Interviewer: Which surface does this nanobody cover on its target, a tRNA-binding domain-containing protein?

The target sequence is: MNRLKERTDYETFQKLDIRIGRIISVDSFPEARKPAYKLKIYFGDDIGILNSSAQITNYKPEDLLGRLVVAVVNFPPKRVANFISQVLVLGSITKDGVKLLSVDEGAVPGDYVA

The starting binder is: QVQLQESGGGLVQAGGSLRLSCTTSGRISDITAMSWFRQAPGEEREFVGAIIVEVSATYYADSVKGRFTISRDNAKNTFYLQMNSLKTEDTAVYYCAAIRGTRPVRLRNIRYWGQGTQVTVSS

Predicted starting complex, target first:
């Protein structure tokens, strides 16, 4: 089935800056080749608001707005059609689409993820 | 607990405007979003728009985008729904709602509702 990826190390994992963010805007993205939303995500005052193109149209916008998500924030920006995506929102890849990771009550925007 | 009270509903002609108010009281410190929903007779409550408290960011349903505006006055613990260019399809009971914690603004996650205020738009 899905084989284990090649082994890596903790130093490589630590190069990813993974944070908790809050979705504060969900907009349609008709220019994208695959169905996607344009998101604005707040990561606390130190990082601020960053943009994401996310293929999560299996969610209604009201199921996303105000929700905490887990995202990698330190990839180089990526152009998707007419939009610059700055962060990668993380989720489970399933046959029914992407299922977003969640956090327990008490987490706040800007929290590190390890 | 938190208490929500809507006001400002009424009868208005199509093309007209109304401003609804939602006054909050009680324990409001952990509220992360405030939202408006509406319910026409025989229909389920539908999302109208929301404001995310941390950054005062607003979001609207497509059916009202460009016509409705949400704002807030922190000194009065009040947020508003300004409704312009009203259509007969906007006739409904309007509810304000509060959302806490990590949760999205989805209907099933809402614990705190106002009593509702009627808006009737005549042709």

Designer: It covers several strands, a short helix and adjoining loops, where the target's hydrophobic Ile24 and Leu65 lie near its charged Arg22, Asp63 and Glu105. Numbering runs sequentially along each chain, without an antibody scheme. All structures and outcomes here are computed predictions, not measurements.

Interviewer: In the binder's CDR2, Ala50 grazes target Leu65. How does Ala50Leu compare with the start?

Designer: It probably underperforms, so the start remains our baseline, the best design so far. No reliable pose emerges, though leucine may simply lack room.

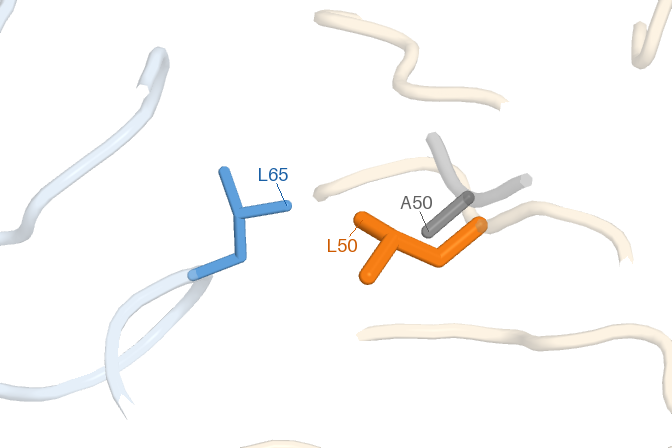
Ala50Leu beside target Leu65, with the old side chain gray, the new one orange and target residues blue. Only one of the repeated predictions is pictured each time, with dashes for its possible hydrogen bonds; some don't hold up in repeat predictions, and the text doesn't count them.

Interviewer: Ile52, also in CDR2, rests against target Ile24 and Leu65. Is Ile52Phe worse at binding?

Designer: No, it is predicted to be far better, and becomes the baseline. Phenylalanine keeps both contacts and adds target Arg22 and Gly66, while binder Phe47 reaches target Leu65. The broad ring probably covers this patch more fully.

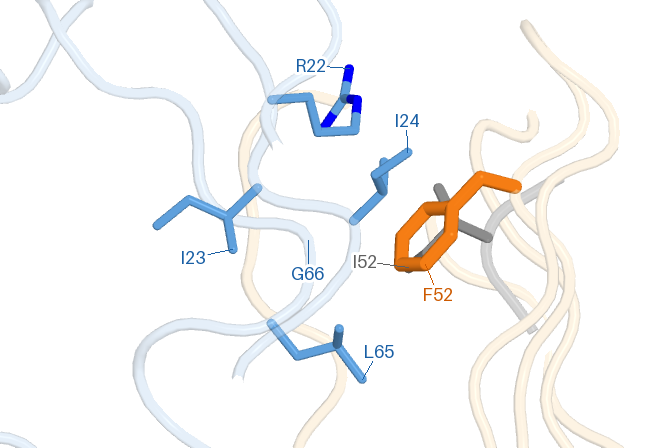
Ile52Phe with target Arg22, Ile24, Leu65 and Gly66.

Interviewer: CDR2's Val55 now touches target Tyr42 and Ile49. Is Val55Phe stronger or weaker?

Designer: Much weaker, by prediction, with no dependable pose. The space may be too tight for a ring.

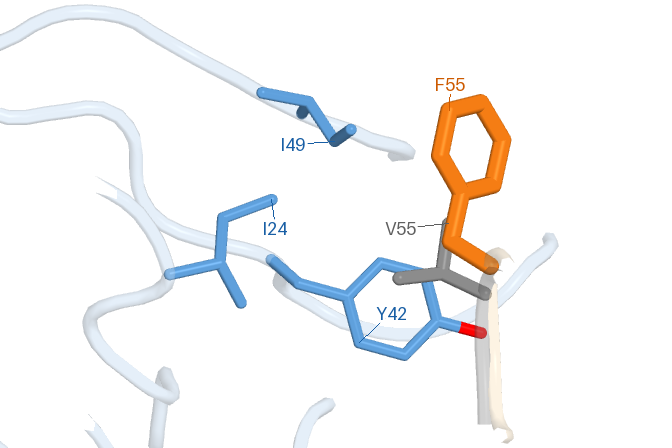
Val55Phe with target Ile24, Tyr42 and Ile49.

Interviewer: In CDR3, Pro104 leans on target Asp63. How does Pro104Gly fare?

Designer: It probably matches the baseline, so proline stays. Glycine only skims target Leu65, Gly66 and Arg67, suggesting that the proline ring is dispensable.

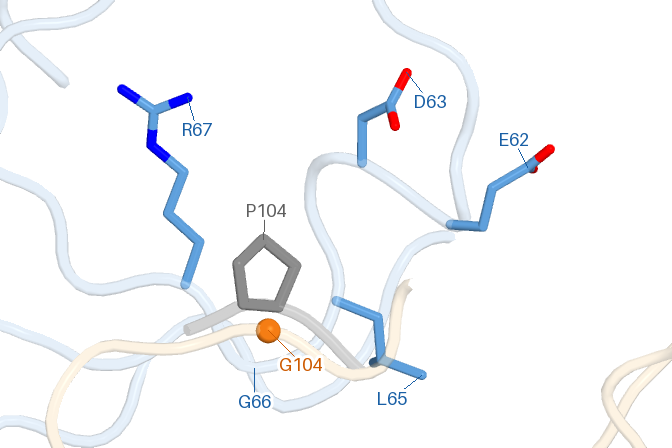
Pro104Gly with target Asp63, Leu65, Gly66 and Arg67.

Interviewer: Back at binder Val55, against target Tyr42 and Ile49, is Val55Trp worse?

Designer: Yes, far worse in the prediction, and it cannot be placed reliably. As with phenylalanine, bulk is the likely problem.

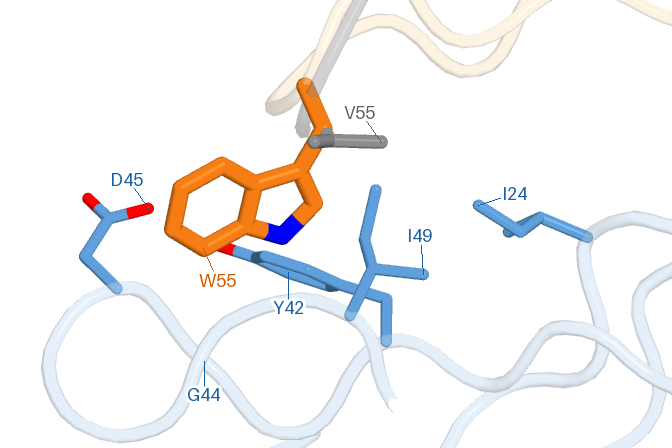
Val55Trp laid onto the earlier design's pose, with target Ile24, Tyr42 and Ile49.

Interviewer: Binder Phe52 contacts target Arg22, Ile24, Leu65 and Gly66. Is Phe52Met stronger or weaker?

Designer: Weaker, as modelled. Methionine loses the Arg22 contact but keeps the others. It is suitably hydrophobic, yet a flexible chain probably cannot replace the flat ring.

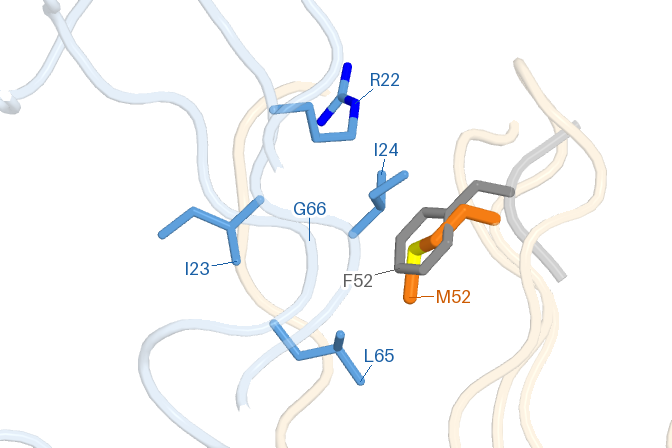
Phe52Met with target Arg22, Ile24, Leu65 and Gly66.

Interviewer: How does Phe52Tyr do on that same patch?

Designer: It probably falls far below the baseline, and yields no trustworthy pose. Tyrosine adds only a hydroxyl, which may be crowded or buried without a hydrogen-bond partner.

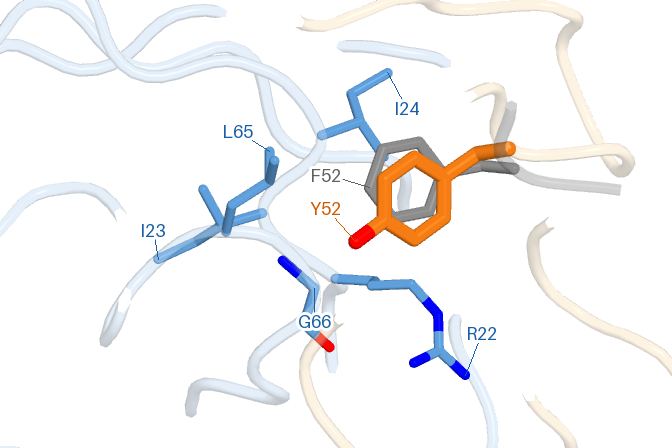
Phe52Tyr with target Arg22, Ile24, Leu65 and Gly66.

Interviewer: CDR2's Ala57 just brushes target Ile24. Does Ala57Leu bind worse?

Designer: Yes, predicted binding is far worse. Leucine meets target Ile24 and Ile49, but binder Val55 loses its own contact with Ile49. The larger side chain may displace its neighbor.

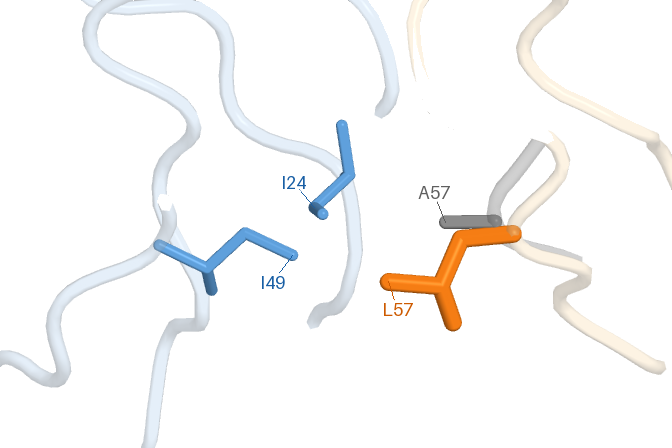
Ala57Leu with target Ile24 and Ile49.

Interviewer: CDR2's Tyr59 lies against target Ser25, Val26 and Leu65, hydrogen bonding to the Val26 backbone. Is Tyr59Val stronger or weaker?

Designer: It is computed to be much weaker. Only the Leu65 contact survives, presumably because valine lacks both the reach and the hydroxyl to engage the strand.

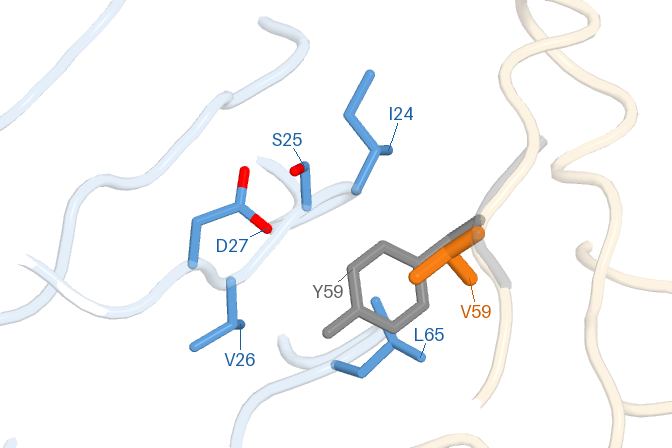
Tyr59Val with target Ser25, Val26 and Leu65.

Interviewer: CDR3's Arg106 forms a salt bridge with target Asp63. What does Arg106Gln do?

Designer: It probably ties with the baseline, which stays unchanged. Glutamine touches target Glu62 and hydrogen bonds to Asp63, while binder Arg108 takes over the salt bridge, which may compensate.

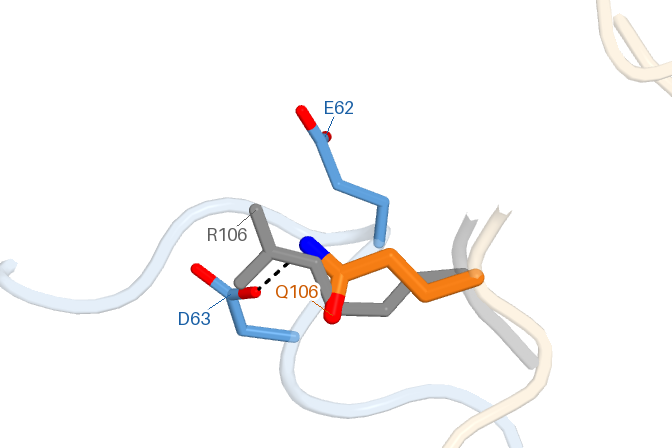
Arg106Gln with target Glu62 and Asp63.

Interviewer: CDR3's Val105 meets target Leu65 through packing and a backbone-to-backbone hydrogen bond. Is Val105Met worse?

Designer: No, it is predicted to be better, and the swap is carried forward. Both interactions persist, and binder Thr102 regains a backbone hydrogen bond with target Leu68 that the start had. The longer side chain may help seat the loop.

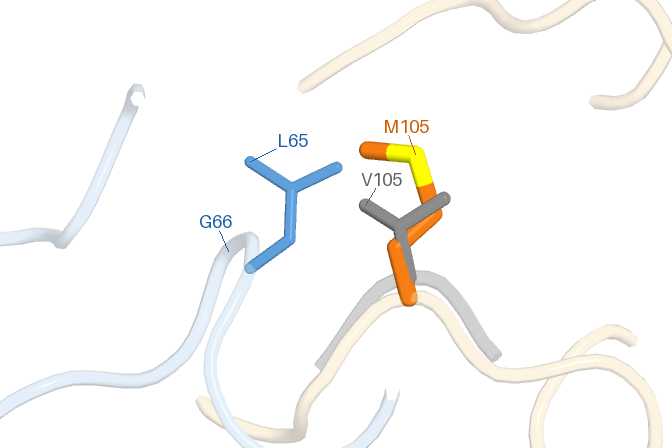
Val105Met with target Leu65 and Gly66.

Interviewer: This round returns to binder Phe52, on target Arg22, Ile24, Leu65 and Gly66. Is Phe52Gln stronger or weaker?

Designer: Far weaker, by prediction, with no convincing pose. A polar amide probably suits this largely greasy patch poorly.

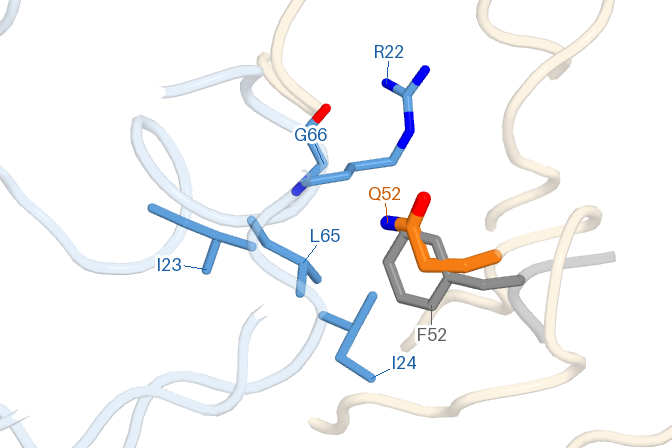
Phe52Gln with target Arg22, Ile24, Leu65 and Gly66.

Interviewer: CDR2's Glu54 touches target Tyr42 and Pro109 and forms a salt bridge with Arg22. How does Glu54Ile compare?

Designer: It probably underperforms the baseline. Isoleucine retains only Tyr42, so losing the charge pairing is a plausible cause.

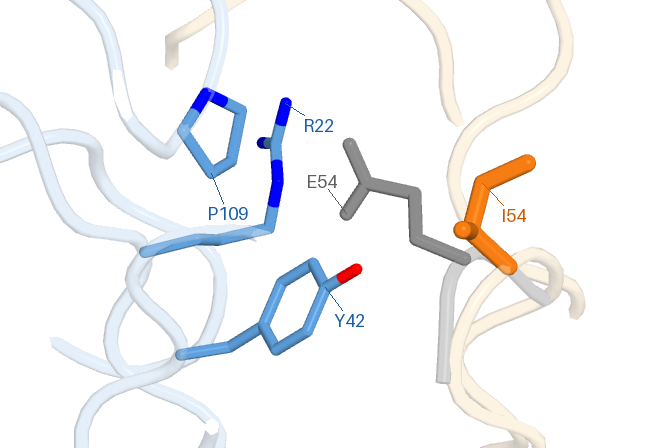
Glu54Ile with target Arg22, Tyr42 and Pro109.

Interviewer: In CDR1, Thr32 sits against target Arg22. Is Thr32Tyr worse?

Designer: No, modelled binding improves, making this the baseline. Tyrosine touches target Arg22 and Gly66. That wider coverage may outweigh the costs at target Glu105, which loses its hydrogen bonds with binder Thr102 and now lies near the like-charged binder Asp30.

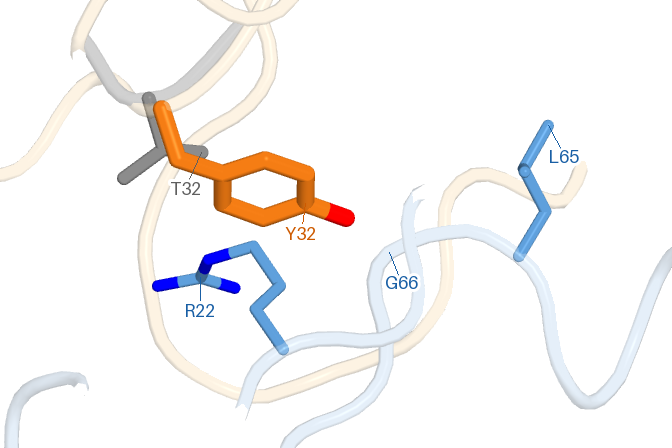
Thr32Tyr with target Arg22, Leu65 and Gly66.

Interviewer: CDR3's Thr102 rests on target Leu68, and their backbones hydrogen bond. Is Thr102Gly stronger or weaker?

Designer: Neither, it is predicted to be about on par, and threonine stays. Glycine loses the packing but keeps the hydrogen bond, so the backbone seems to matter most here.

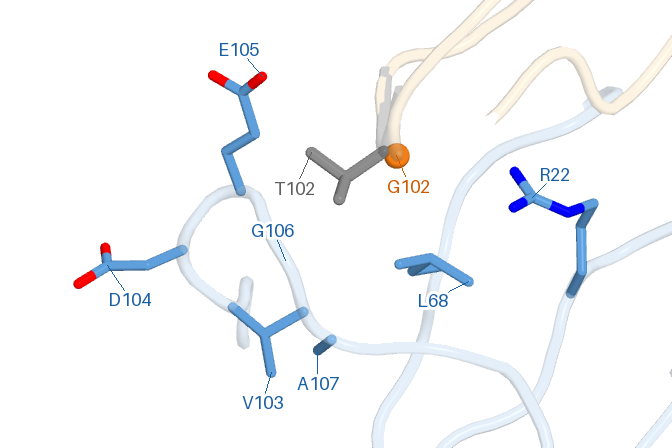
Thr102Gly with target Arg22, Leu68 and Glu105.

Interviewer: Binder Tyr32 covers target Arg22 and Gly66. What is the effect of Tyr32Glu?

Designer: It probably trails the baseline by a wide margin. Glutamate forms a salt bridge with Arg22 but gives up Gly66. An exposed charge pair may be worth less than ring packing, though the contacts don't fully explain so large a drop.

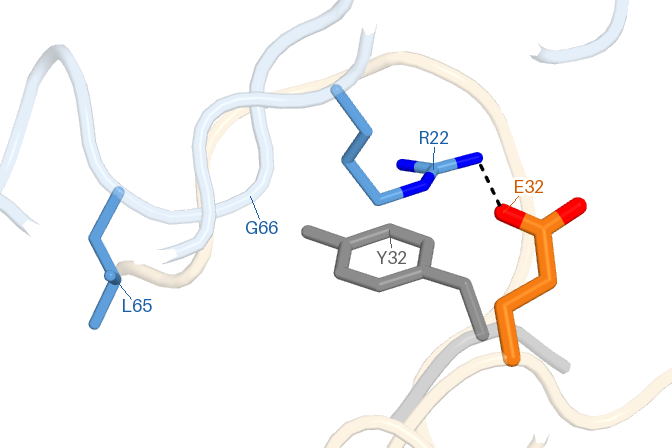
Tyr32Glu with target Arg22, Leu65 and Gly66.

Interviewer: Binder Val55 still touches target Tyr42 and Ile49. Is Val55Thr worse?

Designer: No, it is computed to be equivalent, and valine stays. The similarly shaped threonine keeps both contacts. Taken with the aromatic swaps, this suggests that size matters more than polarity here.

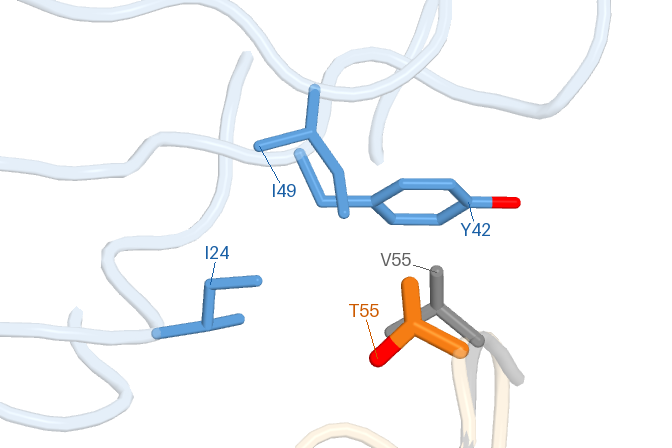
Val55Thr with target Ile24, Tyr42 and Ile49.

Interviewer: With binder Phe52 spanning target Arg22, Ile24, Leu65 and Gly66, is Phe52Val stronger or weaker?

Designer: Much weaker, as predicted. Valine scarcely reaches Ile24, binder Phe47 loses target Leu65, and binder Tyr59 loses its hydrogen bond to target Val26. Underfilling this spot seems to unsettle the surrounding interface.

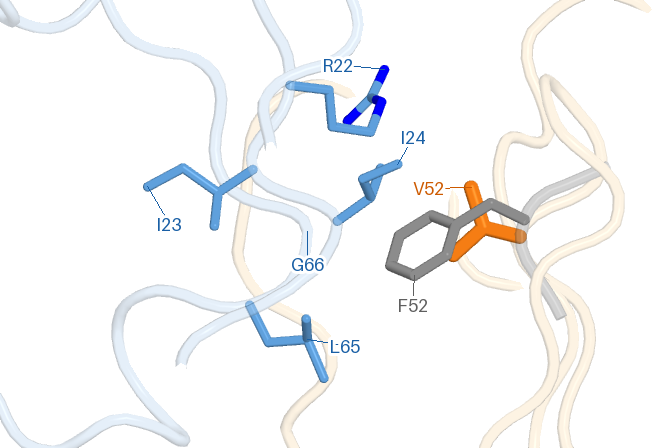
Phe52Val with target Arg22, Ile24, Leu65 and Gly66.

Interviewer: CDR3's Gly101 hydrogen bonds through its backbone to target Arg22. How does Gly101Gln fare?

Designer: It probably underperforms the baseline. Glutamine also bonds to Arg22, but binder Thr102 loses its hold on target Leu68, and binder Pro104 leaves target Arg67. Glycine may permit a loop shape that glutamine disturbs.

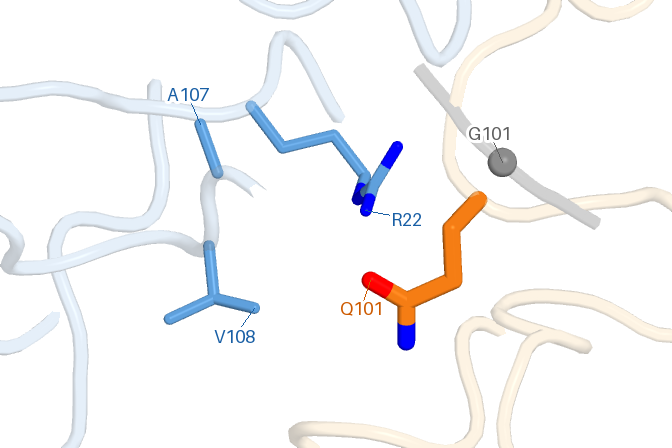
Gly101Gln with target Arg22, Ala107 and Val108.

Interviewer: Which design ranks best overall?

Designer: Thr32Tyr/Ile52Phe/Val105Met, which has a confidently modelled interface and is predicted to bind far better than the start.

Its sequence is: QVQLQESGGGLVQAGGSLRLSCTTSGRISDIYAMSWFRQAPGEEREFVGAIFVEVSATYYADSVKGRFTISRDNAKNTFYLQMNSLKTEDTAVYYCAAIRGTRPMRLRNIRYWGQGTQVTVSS

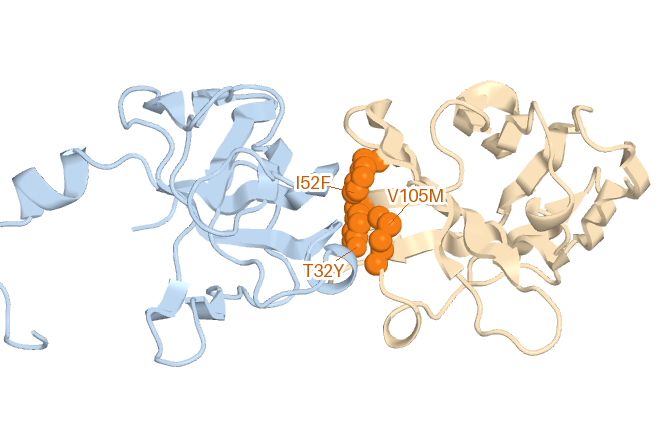
The whole final complex, with the target pale blue, the binder pale orange and the Thr32Tyr/Ile52Phe/Val105Met side chains as orange spheres.

Interviewer: So what does this target want from a binder?

Designer: The predictions favor phenylalanine at binder position 52, covering target Ile24 and Leu65. Tyrosines flank it, with position 32 against target Arg22 and Gly66, and position 59 reaching the target's Val26 backbone. Position 55 suits a small branched residue. Glutamate beats isoleucine at 54, although its salt bridge is absent from the final model.

In CDR3, they favor glycine at 101 and methionine at 105, with backbone hydrogen bonds to target Leu65 and Leu68. Binder positions 102, 104 and 106 each tolerate the swap tried there.

They argue against leucine at binder positions 50 and 57, aromatic rings at 55, smaller or more polar residues at 52, and trading the ring at 32 for a salt bridge.